# Minibinder against Oxalobacteraceae ATP synthase subunit delta: edits and contacts

The target is subunit delta of ATP synthase from Oxalobacteraceae, possibly one domain of it. In bacteria, this subunit helps connect the enzyme's catalytic head to its membrane part. Everything here about structure and binding is computed; none of it is measured.

Target sequence: MEIATVARPYAEALFQIAQKQDLTQWSQLIEALANIGSHPQVLEVANNPNLRKDQIAEILFSIFRCENDELVKNFIQVLVDNDRVSLLPEIAHQFEELKNASQGAAIAKIATAFPLTEAQVDDIVSKLEKRFGRKLIPTVEVDDSLIGGICATVGDEVLDLSVRGKLQKMQETLVS

The binder is a 72-residue minibinder. Each mutant is built on the best design so far, which at first is this one.

Starting binder sequence: SPESFLEEAESLVRSSYRSPFDRRPNKLSRLILSSMFRFALEEYRGDPEKRRILRRLHRRYLRKIDEKIANQ

Here is the predicted structure of the unmutated complex.
Amino acid sequence: MEIATVARPYAEALFQIAQKQDLTQWSQLIEALANIGSHPQVLEVANNPNLRKDQIAEILFSIFRCENDELVKNFIQVLVDNDRVSLLPEIAHQFEELKNASQGAAIAKIATAFPLTEAQVDDIVSKLEKRFGRKLIPTVEVDDSLIGGICATVGDEVLDLSVRGKLQKMQETLVS
Amino acid sequence: SPESFLEEAESLVRSSYRSPFDRRPNKLSRLILSSMFRFALEEYRGDPEKRRILRRLHRRYLRKIDEKIANQ
Repeated sequence: MEIATVARPYAEALFQIAQKQDLTQWSQLIEALANIGSHPQVLEVANNPNLRKDQIAEILFSIFRCENDELVKNFIQVLVDNDRVSLLPEIAHQFEELKNASQGAAIAKIATAFPLTEAQVDDIVSKLEKRFGRKLIPTVEVDDSLIGGICATVGDEVLDLSVRGKLQKMQETLVS
Repeated sequence: SPESFLEEAESLVRSSYRSPFDRRPNKLSRLILSSMFRFALEEYRGDPEKRRILRRLHRRYLRKIDEKIANQ
């Protein structure tokens, strides 16, 4: 069975719980669990044939620092018992997709002439969200054919704020 | 595959038990199981016979979880 297919019910179950509590807090928690669970040393513990499942779980409770959170401990226990600790990154990815979809978020493909800093991307995304009236998940790529500026694609809509686009508009105006 | 789907469902039943850490046992296992069956039903949207079988199977696995916990 494919990892994405196996992970999907786990992500959905967590999402149902998180919707009734705090989506942002749960998103941060799941991301932290996935980050820790991606380390080879953690996976080596989880897959260790010389350890019982209850021993593996106790070690992971300490590593994940969740000894005072009964729901998180229950989640870790289910992963250990089913040999699914390695699913944590995919579970986190699919949880984030569910969270973004629930907030009405759309994917924004942002082509830039030059590499952008994280702060520049955040500023652009904020302006695009105001322009498109919805939350946006950016995917950024560099395209030097733009000469300068950016070109954003959200669904079927394109907002071309590039130097290339401005030159094309100027040419169209002079011909018409 | 059908075999992989059933093995995952059986695994969730085997791992479901009253946890000393959670006074509401099996809630997470039940949620995961129900999500598995919801996705399977979506896959067979055009096949009423398989959907009927899946719904019966879902109820049976939920009963297995509940019976296992009651016997702990």

## The site and the starting contacts

The site lies mostly on target helices. One stretch runs from Arg8 to Ile17, the other from Leu71 to Arg84, with Met1 nearby in a loop. Pro9, Ala13, Ile17, Phe75 and Val78 offer greasy surface, while Arg8, Glu12, Asp81 and Arg84 bring charge.

The binder meets it mainly with helix 2. Its Leu28 sits against target Phe75, Leu31 against Ala13 and Ile17, and Ile32 against Pro9 and Tyr10. Ser35 and Met36 touch Pro9, Arg38 forms a salt bridge with Glu12, and Phe39 lies over Arg8 and Glu12.

## Ser15→Thr and Ile32→Trp

With Ser15→Thr and Ile32→Trp, the predicted association of this binder with the target seems to deteriorate badly. Ser15, on helix 1, has no lasting target contact beforehand. Ile32 fills the space by target Pro9 and Tyr10. The model finds no reliable placement for the mutant, so its new contacts can't be read. Trp is much bulkier than Ile and may not fit there, though the edits are tested together. Neither is kept.

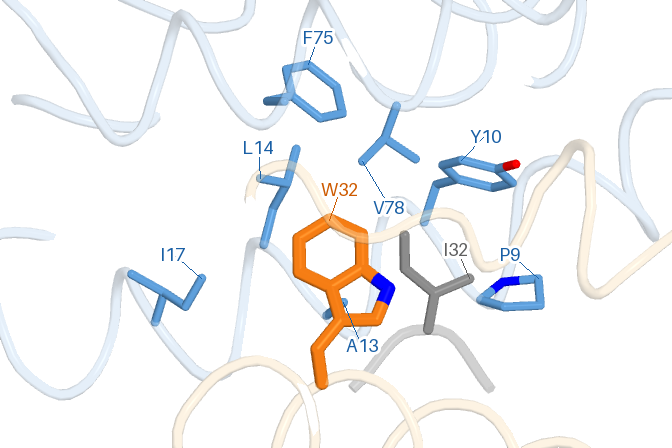
Ile32→Trp laid onto the earlier pose, near target Pro9, Tyr10, Ala13 and Phe75; old side chain gray, new one orange, target residues blue. Each close-up shows one of several predicted models, with close polar atoms joined by dashes; the text counts only contacts that most of the models share.

## Leu28→Asn and Leu31→Ser

Here's my read on Leu28→Asn plus Leu31→Ser: probably a large loss in predicted affinity. Both leucines are on helix 2, with Leu28 against target Phe75 and Leu31 against Ala13 and Ile17. Asn and Ser are polar and smaller, so they likely give up greasy contact. The model can't place this mutant dependably, and the pair can't be separated. The best design so far stays as it is.

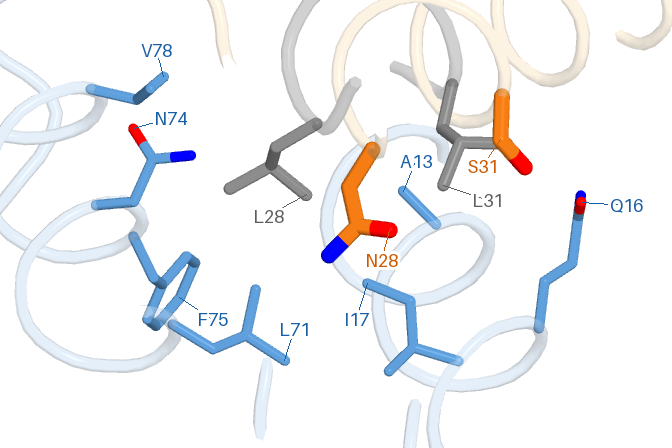
Leu28→Asn and Leu31→Ser laid onto the earlier pose, near target Ala13, Ile17, Asn74 and Phe75.

## Pro20→Gly

Were the binder to take on Pro20→Gly, the expected result would be a severe loss of binding. Pro20 is on helix 1 and has no steady contact with the target, so the contacts don't explain the drop. Gly is smaller and has no side chain to offer, and the predicted pose is no longer trustworthy. The edit is dropped.

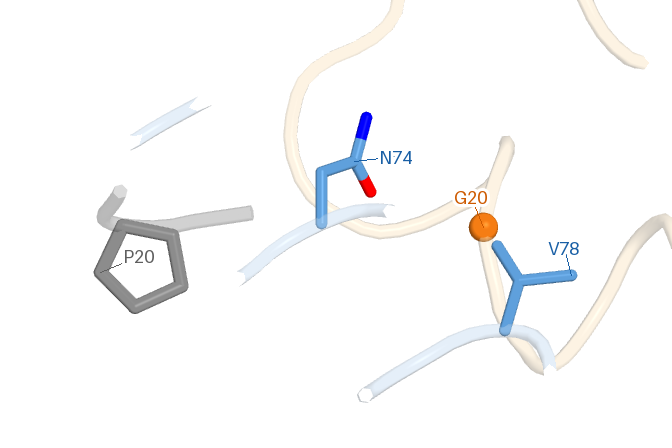
Pro20→Gly laid onto the earlier pose, with target Asn74 and Val78.

## Leu31→Trp and Arg38→Gln

Bearing the Leu31→Trp and Arg38→Gln substitutions, the binder is predicted to bind the target far less strongly. Leu31 starts out against target Ala13 and Ile17, and Arg38 pairs with Glu12. Gln carries no charge, so it can't replace that salt bridge, which may be part of the problem. The much larger Trp could equally be to blame. With no dependable pose, the model doesn't say which, and both edits are set aside.

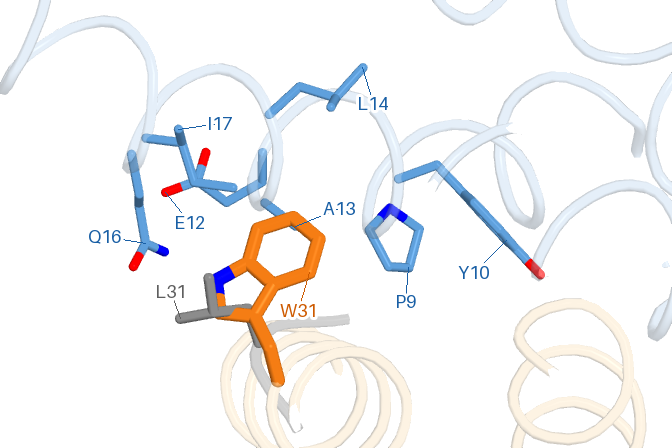
Leu31→Trp laid onto the earlier pose, near target Pro9, Glu12, Ala13 and Ile17.

## Glu8→Gln and Phe39→Gln

Predicted effect: Glu8→Gln with Phe39→Gln in the binder leaves binding to the target about as is. Residue 8, on helix 1, has no steady target contact before or after. Phe39, on helix 2, lies against target Arg8 and Glu12; Gln39 rests on Arg8 and Pro9 instead. A polar side chain seems tolerable beside these charged residues. With no clear gain, neither edit is carried forward.

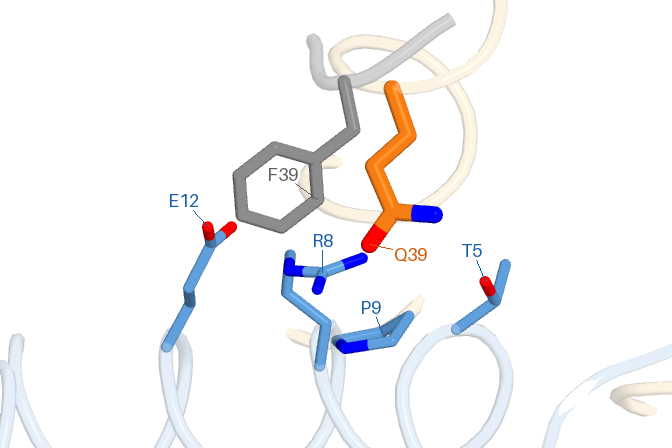
Phe39→Gln beside target Thr5, Arg8, Pro9 and Glu12.

## Ser35→Asn and Phe39→Trp

With Ser35→Asn and Phe39→Trp, the modelled association of this binder with the target seems to hold, with little change. Ser35 only touches target Pro9. Asn35 keeps that contact and adds hydrogen bonds to the Pro9 backbone and to Gln16. Trp39 still covers Arg8 and Glu12, and gains a hydrogen bond to Glu12. The extra bonds bring no visible benefit, and the contacts don't show why. The best design so far is unchanged.

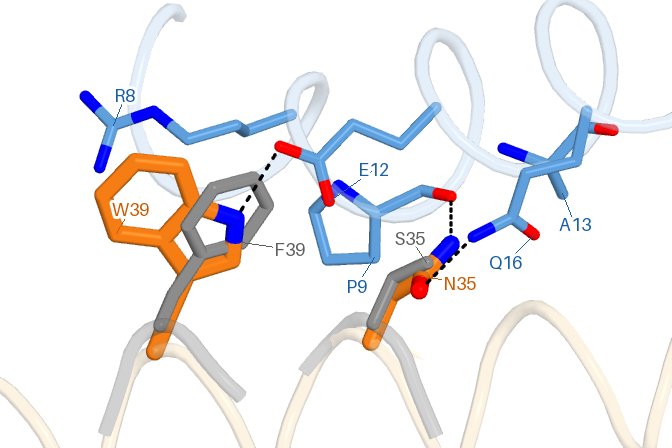
Ser35→Asn and Phe39→Trp beside target Arg8, Pro9, Glu12 and Gln16.

## Glu8→Thr and Ile32→Met

Here's my read on Glu8→Thr plus Ile32→Met: probably a large loss in predicted affinity. Glu8 has no steady target contact, while Ile32 sits against target Pro9 and Tyr10. Met is greasy too, so hydrophobic character alone may not be enough at position 32; its longer, unbranched shape may suit the spot less well. The pose is unreliable and the edits are paired, so this stays tentative. Neither is kept.

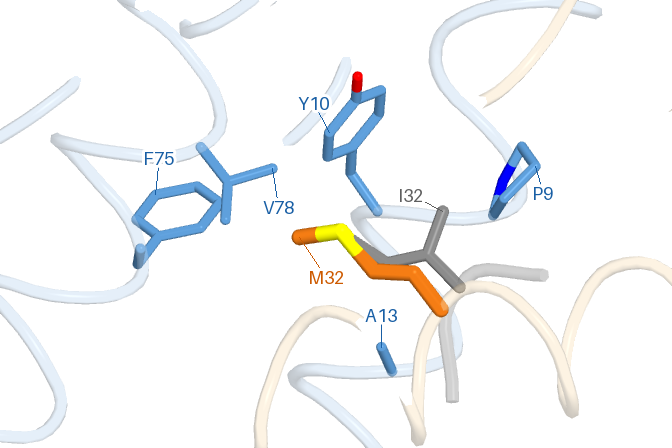
Ile32→Met near target Pro9, Tyr10, Ala13, Phe75 and Val78.

## Leu31→Phe and Ile32→Val

Were the binder to take on Leu31→Phe and Ile32→Val, the predicted result would be a severe loss of binding. These neighbors on helix 2 cover target Ala13 and Ile17 (Leu31) and Pro9 and Tyr10 (Ile32). Both replacements are hydrophobic, but Phe is bulkier than Leu and Val smaller than Ile, so a poorer fit is a fair guess. No trustworthy pose emerges, and the two effects can't be split. Both edits are dropped.

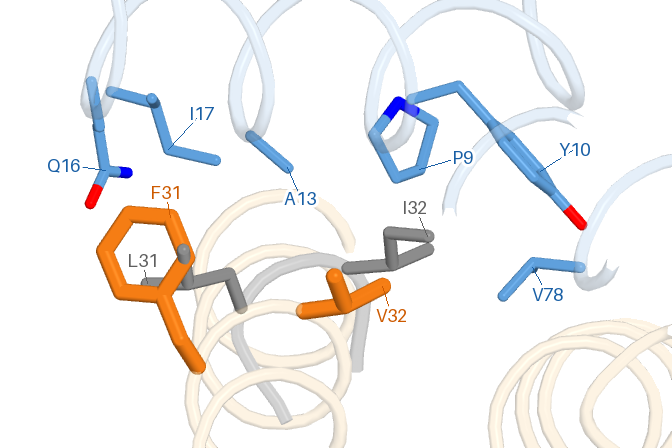
Leu31→Phe and Ile32→Val laid onto the earlier pose, near target Pro9, Tyr10, Ala13 and Ile17.

## Phe39→Asn

Bearing the Phe39→Asn substitution, the binder is predicted to bind the target more strongly. Phe39 lies against target Arg8 and Glu12, and Asn39 makes a hydrogen bond to Glu12 instead. Small and polar, Asn probably suits this charged spot better than a large aromatic ring. The hydrogen bond can't be the whole story, since Trp39 forms one without a clear gain, albeit alongside another edit. Phe39→Asn is kept and joins the best design so far.

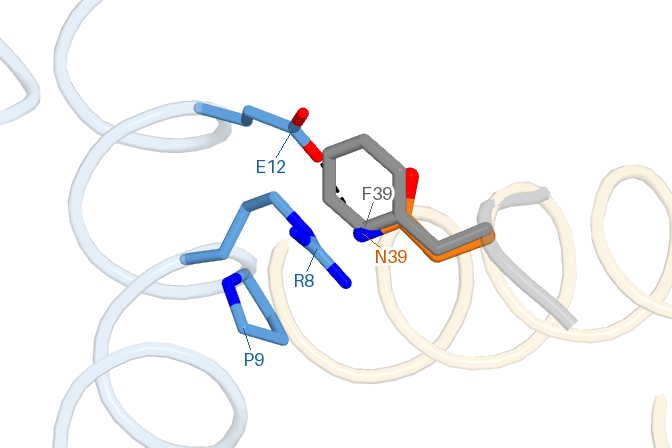
Phe39→Asn beside target Arg8, Pro9 and Glu12.

## Met36→Gln

Modelled outcome: Met36→Gln in the binder weakens binding to the target. Met36, on helix 2, lies against target Pro9, and Gln36 still does. Gln is polar, so it is probably a poorer partner for this nonpolar residue. Binder Arg18 also gains a salt bridge with target Asp83, which doesn't make up the difference. The edit is not carried forward.

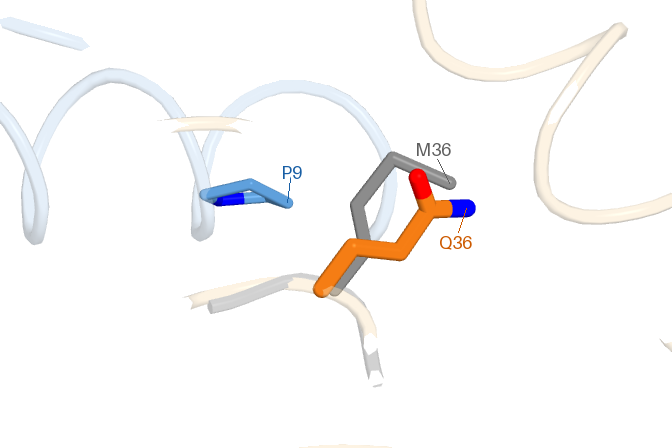
Met36→Gln beside target Pro9.

## Leu12→Ala and Leu31→Gln

With Leu12→Ala and Leu31→Gln, the predicted association of this binder with the target seems to deteriorate sharply. The backbone of Leu12, on helix 1, hydrogen-bonds to target Asn82; Ala12 keeps only a glancing touch on Met1. Gln31 still reaches Ala13 and Ile17, but a polar side chain is probably a weaker match for them than Leu. Arg18 again pairs with Asp83, without rescuing the mutant. The shares of blame are unknown, and neither edit is kept.

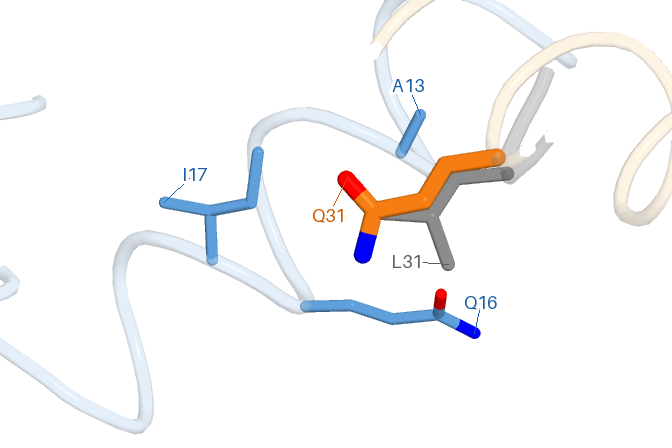
Leu31→Gln beside target Ala13, Gln16 and Ile17.

## Ile65→Leu

Here's my read on Ile65→Leu: probably a loss in predicted affinity. Residue 65 is on helix 3 and has no steady target contact with either side chain. The two are equally greasy and differ mainly in shape, so the interface contacts give no explanation. The edit is left out.

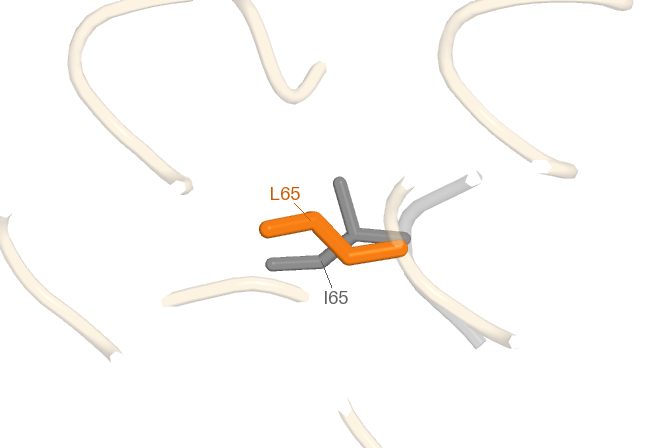
Ile65→Leu on helix 3, with no target residue close enough to be drawn.

## Ser11→His and Ser15→Arg

Were the binder to take on Ser11→His and Ser15→Arg, the expected result would be a loss of binding. In the best design so far, both serines hydrogen-bond to target Asn82, and Ser15 also touches Asp81. His11 has no steady contact. Arg15 moves to Met1, with a backbone hydrogen bond to Arg84. Arg18 pairs with Asp83 and Arg23 reaches Asp81, yet losing the small polar serines at Asn82 probably costs more. Both edits are dropped together.

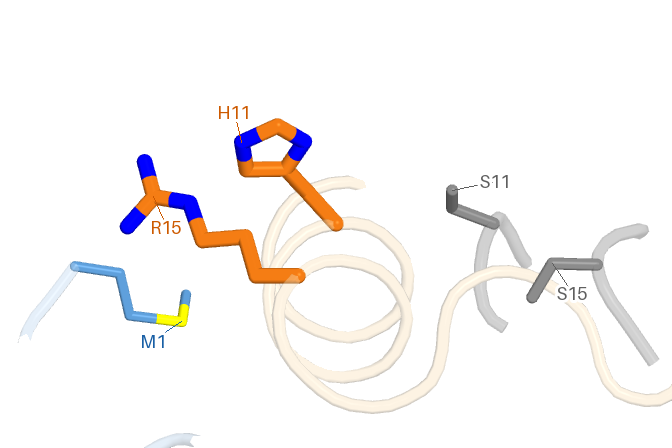
Ser11→His and Ser15→Arg near target Met1, with the old binder laid onto the new pose.

## Ser16→Asp and Arg24→His

Bearing the Ser16→Asp and Arg24→His substitutions, the binder is predicted to bind the target more strongly. Neither original residue has a steady target contact, and Asp16 has none either. His24, in the loop before helix 2, hydrogen-bonds to target Gln77 and Asp81 and rests on Gln77, a plausible role for a polar aromatic ring. The pose also shifts, bringing Pro20 onto Asn82 and Phe21 onto Val78 and Asn82. Credit can't be divided, but both edits are kept.

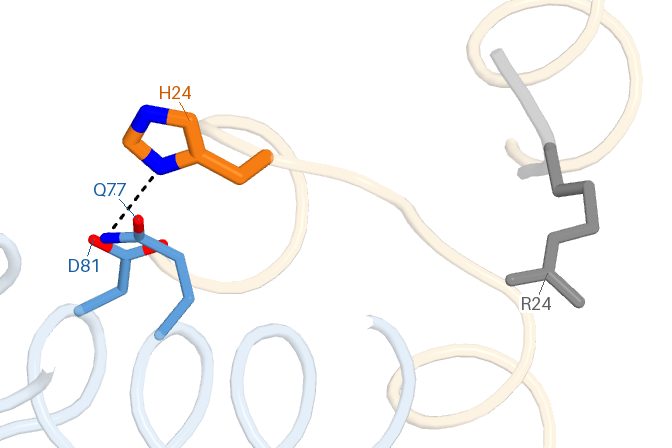
Arg24→His beside target Gln77 and Asp81, with the old binder laid onto the new pose.

## Pro20→Gly and Asp22→Ala

Predicted effect: Pro20→Gly with Asp22→Ala in the binder strengthens binding to the target by a large margin. Pro20 touches target Asn82 beforehand; Gly20 makes a backbone hydrogen bond to it. Residue 22 has no steady contact either way. Nearby, Ser19 now hydrogen-bonds to Asn82, and Asp16 touches Asn82 and forms a salt bridge with Arg84, where opposite charges probably help. Phe21 loses Asn82, and Arg23 loses Lys53 and Asp81. Pro20→Gly alone does badly in the starting design, so its effect may depend on Ala22 or the earlier edits. Both edits are kept.

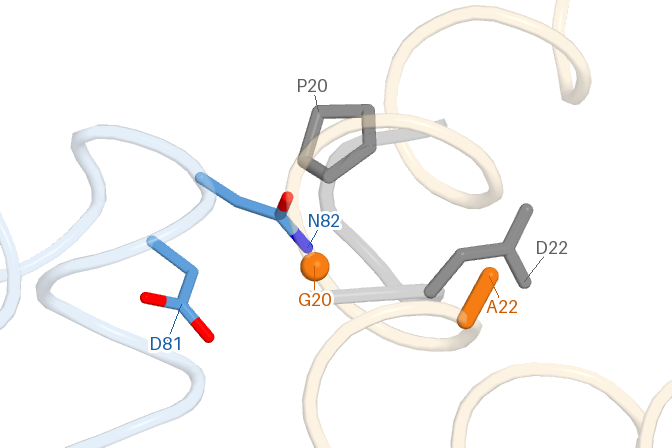
Pro20→Gly and Asp22→Ala near target Asp81 and Asn82.

## The overall best design

This last mutant is the overall best, predicted to be far stronger than the start. It carries Ser16→Asp, Pro20→Gly, Asp22→Ala, Arg24→His and Phe39→Asn.

Final binder sequence: SPESFLEEAESLVRSDYRSGFARHPNKLSRLILSSMFRNALEEYRGDPEKRRILRRLHRRYLRKIDEKIANQ

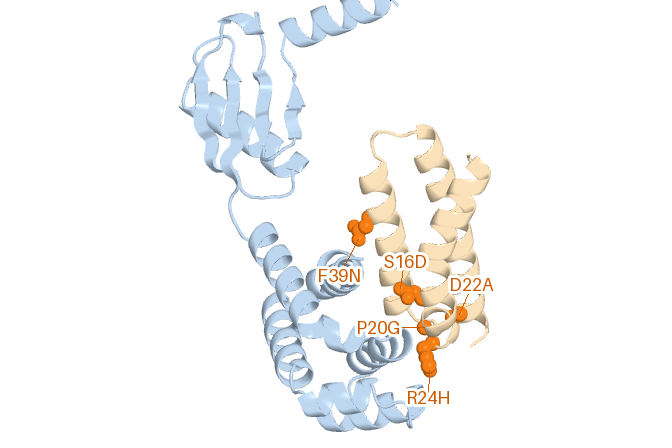
The whole complex, target pale blue and binder pale orange, with the side chains that differ from the start as orange spheres.

## What this target wants from a binder

The predictions favor a greasy core on helix 2. Leu28, Leu31 and Ile32 cover target Pro9, Tyr10, Ala13, Ile17, Phe75 and Val78. Every replacement tried there, whether polar, bulkier or smaller, does far worse, though always alongside another edit. Met36 is best left greasy against Pro9; Gln alone weakens the prediction.

At the charged edge by Arg8 and Glu12, position 39 favors a small polar Asn, while Gln and Trp bring no clear change in their pairs. Arg38 is best left alone, though its only test is coupled to Leu31→Trp.

Around Gln77, Asp81, Asn82 and Arg84, the favored design uses polar and acidic groups: His24, Ser19, Asp16 and the backbone of Gly20. These arrive in paired edits, so their separate worth is open. It is safer not to judge Pro20→Gly outside its context, not to count on an Arg18 salt bridge with Asp83 to rescue a weakened core, and not to assume that residues far from the target, such as Ile65, are free to change.